A nanobody against an ASCH domain-containing protein

The target was an ASCH domain-containing protein with this sequence: MDVWAEVEKLQGKTLKTLAQNKPFDVVLVGTQRVIVRPHVRGVERPIRREAIEDAFGELAMRGELTRSEIQERYSNFNPAYVAAILAALPGVTYSLNPIRLRHQAAR

The starting nanobody, numbered sequentially and not by an antibody scheme, was: EVQLVESGGGLVQAGGSLGLSCSASGLLSNTAYMGWYRQAPGKQREFVARIFNSGKIDYADTVKGRFTISRDNAKNTVYLQMNSLKPEDTAVYYCSSVNRDADYYWGQGTLVTVSS

Predicted starting complex, target first:
Amino acid sequence: MDVWAEVEKLQGKTLKTLAQNKPFDVVLVGTQRVIVRPHVRGVERPIRREAIEDAFGELAMRGELTRSEIQERYSNFNPAYVAAILAALPGVTYSLNPIRLRHQAAR
Amino acid sequence: EVQLVESGGGLVQAGGSLGLSCSASGLLSNTAYMGWYRQAPGKQREFVARIFNSGKIDYADTVKGRFTISRDNAKNTVYLQMNSLKPEDTAVYYCSSVNRDADYYWGQGTLVTVSS
């Protein structure tokens, strides 16, 4: 899967965080980062491309990844938005308590 | 590299109007959109309005119906017409240009003060 090509399809859409269902816009998917804007306070947040691609790489290799692992390893300040973006990709599902992503390879 | 210069800030009474402008110069060919942001004392910088190269326009909910963003492509200038101003609109207003790589360029800001 070309992860960034799938993320580019999210440009212009509104997503929600996984646990609290807080809406945010995917404003622009650039070559080096994606810009998200939460609806509540409107503070735009840039997220590096590497944060998303490397988190997906671990998710794909292990079959699972938690929001806490995203925070510790890939996105200290934006783990909720990274988790929601990953959950919107093909073959990715999630569960709560804790937020845990799962990747099911195409079968 | 993009340079942005805002102008038009000032003091205005509640209910009044004010127009801001932002002149862009430098390497403009890769611009995806331009827009306006604001920062009130003690708060984080927040989105106000943006205009994409396509002409698509987005507004923050707090300014819809009161503010209008527009662009003059010949002058590389973006405008923000602010009507029905409220004291909570008091902030430093920043012009921004965002390129297709999602890099931000910022002006130095212009102060808008709305007195009650």
């Amino acid at each position: 899967m070309d992860v960034w090509a799938e993320v580019e399809k999210l440009q212009g859409k509104t997503l929600k965080t996984l646990a609290q269902n807080k809406p945010f816009d995917v404003v622009l998917v650039g070559t080096q980062r994606v810009i998200v804007r939460p609806h509540v306070r409107g503070v735009e947040r840039p997220i590096r491309r590497e944060a998303i691609e490397d988190a997906f790489g671990e998710l794909a290799m292990r079959g699972e990844l938690t929001r806490s692992e995203i925070q510790e390893r890939y996105s200290n300040f934006n783990p909720a938005y990274v988790a929601a973006i990953l959950a919107a990709l093909p073959g990715v599902t999630y569960s709560l308590n804790p937020i845990r992503l799962r990747h099911q390879a195409a079968r | 590299e993009v340079q942005l210069v805002e102008s038009g800030g000032g003091l205005v009474q509640a209910g009044g109007s004010l127009g801001l402008s932002c002149s862009a110069s430098g390497l403009l060919s890769n611009t995806a959109y331009m827009g306006w942001y604001r920062q009130a004392p003690g708060k984080q910088r927040e989105f106000v309005a943006r205009i994409f190269n396509s002409g698509k326009i987005d507004y923050a909910d707090t300014v819809k119906g009161r503010f209008t963003i527009s662009r003059d492509n010949a002058k590389n200038t973006v405008y923000l017409q602010m009507n029905s101003l409220k004291p909570e609109d008091t902030a430093v207003y920043y012009c921004s240009s965002v390129n297709r790589d999602a890099d931000y360029y910022w002006g130095q800001g212009t102060l808008v003060t709305v007195s009650s």

All structures and outcomes described here were computational predictions, and none was confirmed by experiment.

The first variant combined Y33V in CDR1 with R50Y in CDR2, and it greatly underperformed the starting design in silico. The binder's Tyr33 had rested against Val27 and Leu28 on a target strand, while Arg50 had touched target Val27 and formed a salt bridge with target Glu44. The variant could not be placed reliably, so its contacts were unknown. Valine may have covered the hydrophobic pair too poorly, or tyrosine may have fitted badly at position 50.

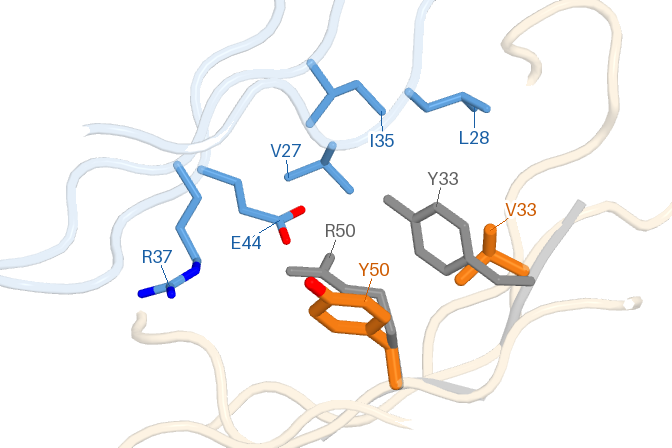
Y33V and R50Y are overlaid on the earlier pose, with old side chains gray, new ones orange, and target residues including Val27, Leu28 and Glu44 blue. Only one of the repeated predictions is pictured each time, with dashes for its possible hydrogen bonds; the text follows the consensus of the predictions, so the two can differ.

R50E with Y104F also underperformed the starting design by a wide margin, leaving no dependable model of the complex. The first mutation put a negative charge where arginine had paired with target Glu44. The second, in CDR3, removed the hydroxyl with which Tyr104 could hydrogen-bond to that same glutamate. Either could have been responsible.

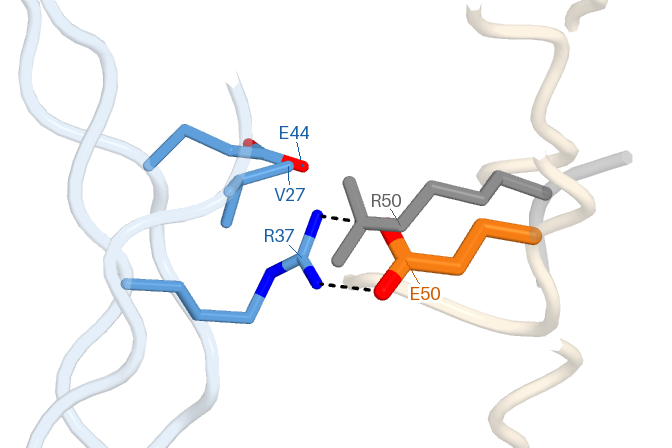
R50E is shown with target Val27, Arg37 and Glu44.

A102Y, made alone in CDR3, underperformed severely. The binder's Ala102 had nestled against target Arg33 and Ile35 and made a backbone hydrogen bond to that arginine. No clear binding mode emerged with tyrosine, plausibly because a space suited to a methyl group could not hold a ring.

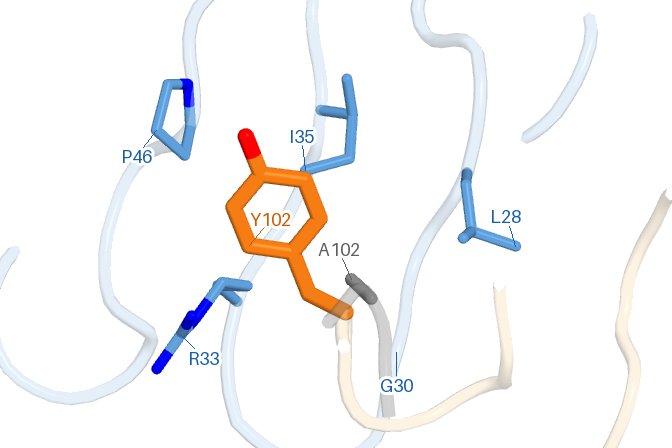
A102Y appears with target Leu28, Arg33 and Ile35.

Y33F outperformed the starting design in silico and became the working design. Phenylalanine lay against target Val27 and Leu28 just as tyrosine had, so the contacts did not explain the gain. Keeping the ring while shedding its polar hydroxyl may have better suited these aliphatic side chains.

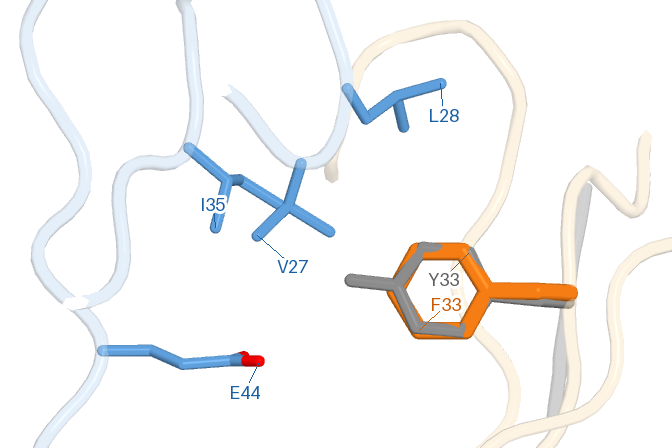
Y33F is shown beside target Val27 and Leu28.

The pair F52G and Y104I heavily underperformed this working design, and its placement was uncertain. Phe52 in CDR2 had only grazed target Val27, whereas Tyr104 had leaned on target Ile35 and bonded to Glu44. Isoleucine could not supply that hydrogen bond, and glycine may have loosened CDR2, but the effects could not be separated.

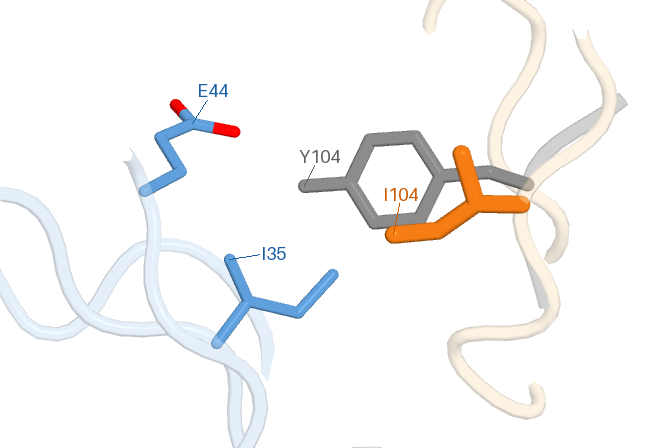
Y104I is drawn with target Ile35 and Glu44.

A variant carrying R50I and R100K outperformed the working design, and both mutations were kept. The binder's Arg50 had paired with target Glu44 but also sat near the like charge of target Arg37. Ile50 gave up the salt bridge and only brushed target Val27 and Arg37, so relief of repulsion may have outweighed the lost pairing. In CDR3, Lys100 preserved the main-chain hydrogen bond to target Thr31, and elsewhere Phe33 gained contact with target Ile35. Neither mutation could be credited alone.

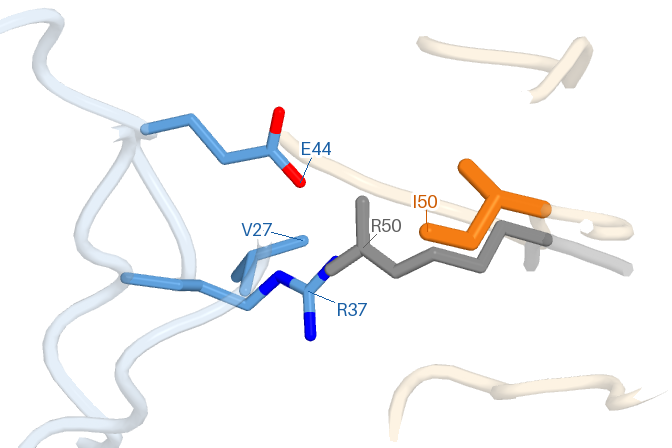
R50I appears with target Val27, Arg37 and Glu44.

With A102F, the nanobody underperformed markedly and had no trustworthy pose. Alanine had still been tucked against target Arg33 and Ile35. Since phenylalanine fared much as tyrosine had, the likely difficulty was the bulk of the ring and not the hydroxyl.

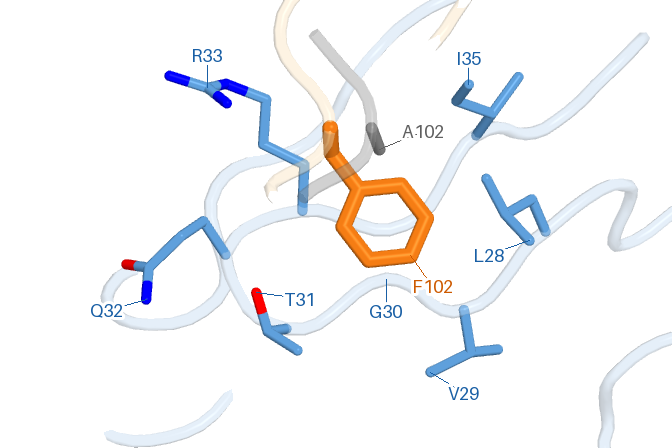
A102F is overlaid on the earlier pose beside target Leu28 through Arg33 and Ile35.

Combining A32Q with Y104W led to a large underperformance in silico. Ala32 in CDR1 had touched target Leu28, and Tyr104 had spanned target Ile35 and Glu44. The new contacts could not be established. Tryptophan kept an aromatic surface, but its different shape and hydrogen-bonding geometry may have suited the site poorly, and a cost from glutamine could not be excluded.

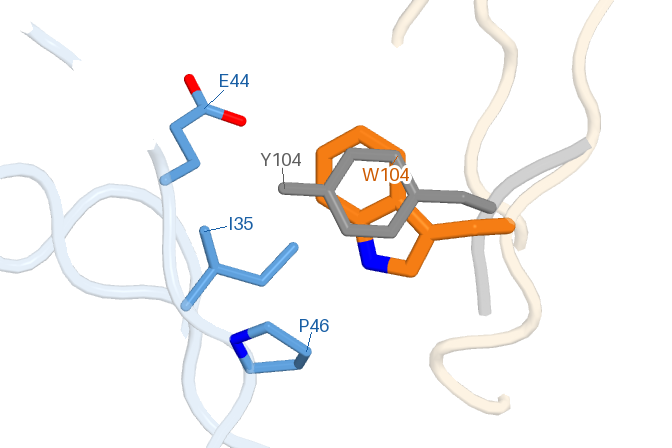
Y104W is superimposed on the earlier pose with target Ile35, Glu44 and Pro46.

V98W together with A102W underperformed by a long way, with no credible arrangement on the target. Val98 in CDR3 had made only glancing contact with target Leu28 and Ile35, and Ala102 had also lain against that isoleucine. Two indole rings probably overcrowded this area, in keeping with the earlier aromatic mutations at position 102.

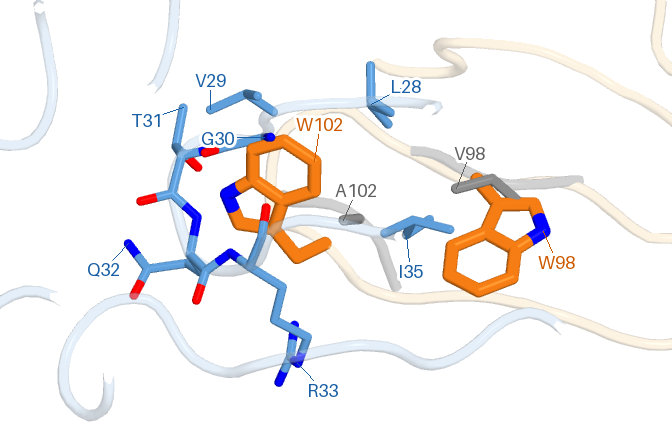
V98W and A102W are set on the earlier pose near target Leu28, Arg33 and Ile35.

F52W with D103E outperformed the working design in silico and replaced it. Where Phe52 had skimmed target Val27, the larger Trp52 lay against both Val27 and Leu28. In CDR3, Asp103 had formed a salt bridge with target Arg33, which Glu103 scarcely touched. The binder's Ala102 gained contact with target Leu28, while Phe33 lost target Ile35, Lys100 lost its bond to target Thr31, and Asp101 lost contact with target Gln32. Fuller coverage of the hydrophobic pair was a plausible source of the gain, although F52W was not tested alone.

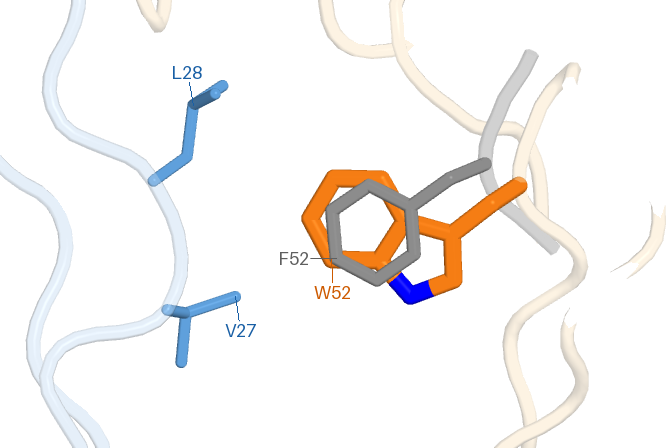
F52W is shown with target Val27 and Leu28.

Against this new working design, V98I with Y104P underperformed drastically and could not be positioned with confidence. The first was a modest enlargement at the edge of target Leu28 and Ile35. The second removed a side chain that now touched target Ile35 and Pro46 as well as bonding to Glu44. Proline would also constrain the backbone, making it the likelier cause.

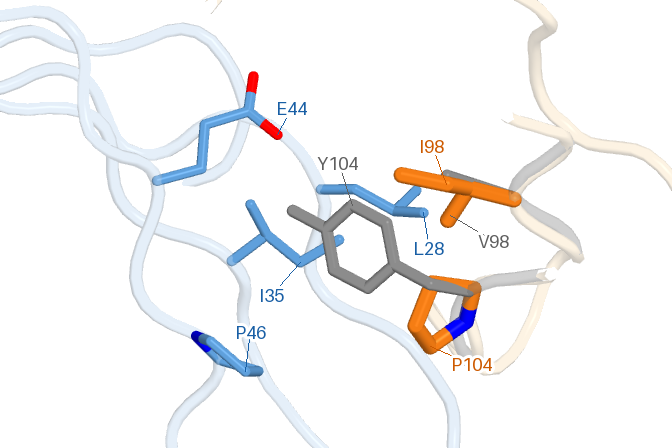
V98I and Y104P are overlaid on the earlier pose with target Leu28, Ile35, Glu44 and Pro46.

Y104F on its own greatly underperformed. Phenylalanine retained the ring that had met target Ile35 and Pro46, yet no reliable complex was predicted. Because only the hydroxyl had been removed, the result pointed to the hydrogen bond with target Glu44 as an important anchor.

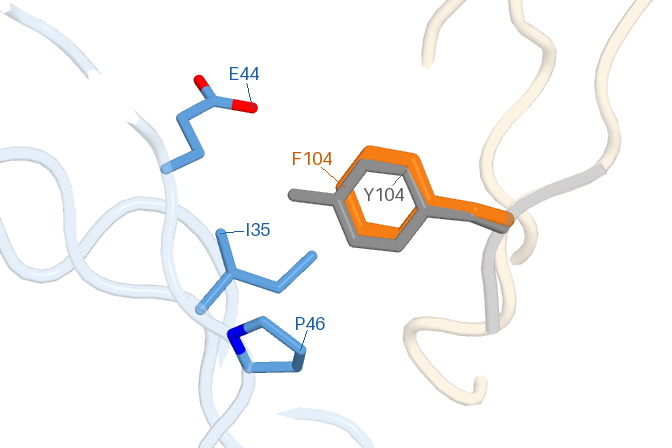
Y104F appears with target Ile35, Glu44 and Pro46.

The variant bearing D101N and A102F underperformed sharply, and its binding mode was unresolved. The binder's Asp101 had hydrogen-bonded to target Thr31 and made a backbone bond with Arg33, while Ala102 had fitted among target Leu28, Arg33 and Ile35. A102F had already been damaging alone, so little could be concluded about asparagine.

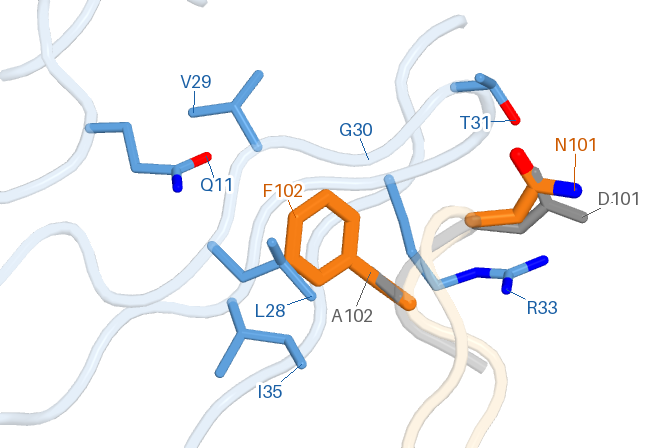
D101N and A102F are superimposed on the earlier pose with target Leu28, Thr31, Arg33 and Ile35.

A102Y, repeated in the current working design, again underperformed by a large margin. Alanine's close fit against target Leu28, Arg33 and Ile35 gave way to an uncertain pose. The mutations accumulated elsewhere had apparently opened no room for a ring.

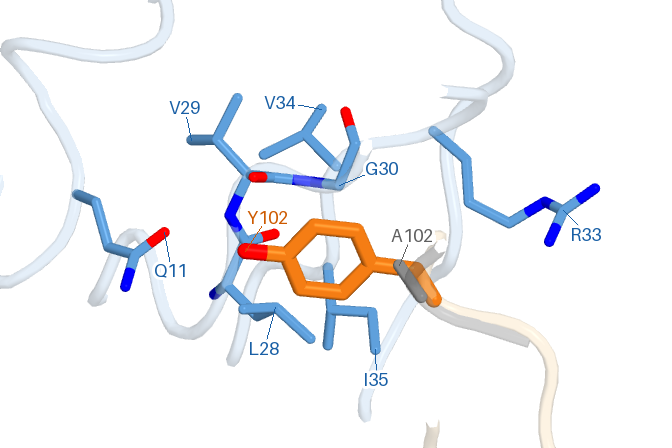
A102Y is set on the earlier pose beside target Leu28, Arg33 and Ile35.

D101I paired with Y104A strongly underperformed in silico, and no dependable contacts could be read. Isoleucine lacked the polar group that Asp101 had offered target Thr31, and alanine could reproduce neither the ring contacts of Tyr104 nor its bond to target Glu44. Given the Y104F result, losing the tyrosine may have been enough.

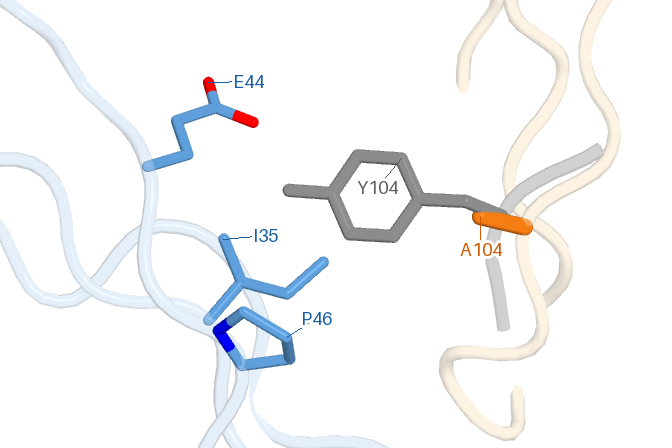
Y104A is overlaid on the earlier pose with target Ile35, Glu44 and Pro46.

A32K outperformed the working design and was retained. Like alanine, Lys32 lay against target Leu28, and it formed no salt bridge. The binder's Lys100 regained its main-chain bond to target Thr31 and Asp101 its contact with target Gln32, while Ala102 lost its backbone bond to target Arg33. The lysine's methylene groups may have covered the leucine better, or CDR3 may have settled more favorably, but the contacts did not decide the matter.

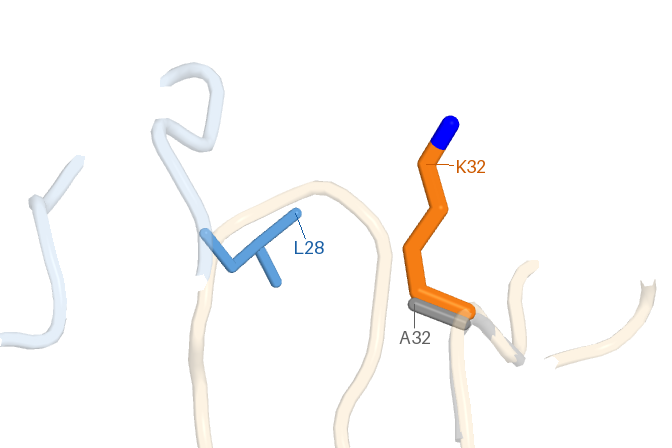
A32K is shown with target Leu28.

That variant was the best overall and far outperformed the starting nanobody in silico. It carried A32K, Y33F, R50I, F52W, R100K and D103E, had a confidently predicted interface, and read: EVQLVESGGGLVQAGGSLGLSCSASGLLSNTKFMGWYRQAPGKQREFVAIIWNSGKIDYADTVKGRFTISRDNAKNTVYLQMNSLKPEDTAVYYCSSVNKDAEYYWGQGTLVTVSS

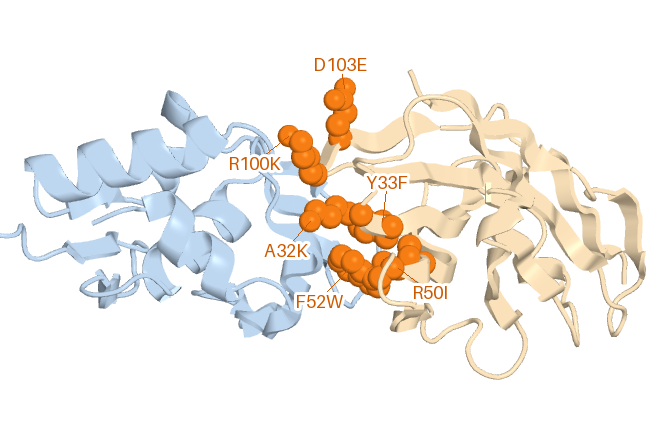
The final complex is shown with the target pale blue, the binder pale orange, and side chains that differ from the start as orange spheres.

Taken together, the predictions favored a binder that covered target Val27 and Leu28 with nonpolar surface, supplied by Phe33, Trp52 and probably the aliphatic stem of Lys32. At binder position 50, near both Arg37 and Glu44 of the target, neutral isoleucine was part of an improvement, whereas glutamate and tyrosine appeared only in poorly performing pairs. The starting salt bridges from binder positions 50 and 103 were both dispensable. The framework, never varied, also contributed: Tyr37 hydrogen-bonded to target Glu44, Gln44 touched target Val43, and Phe47 met target Arg37, Gly42 and Glu44.

In CDR3, the predictions favored a small alanine at 102 against target Leu28, Arg33 and Ile35, and a tyrosine at 104 with its ring on target Ile35 and Pro46 and its hydroxyl at Glu44. The binder's Lys100 and Asp101 added hydrogen bonds around target Thr31, though their importance was not isolated. The clearest things to avoid were an aromatic side chain at 102 and replacement of Tyr104, even by phenylalanine.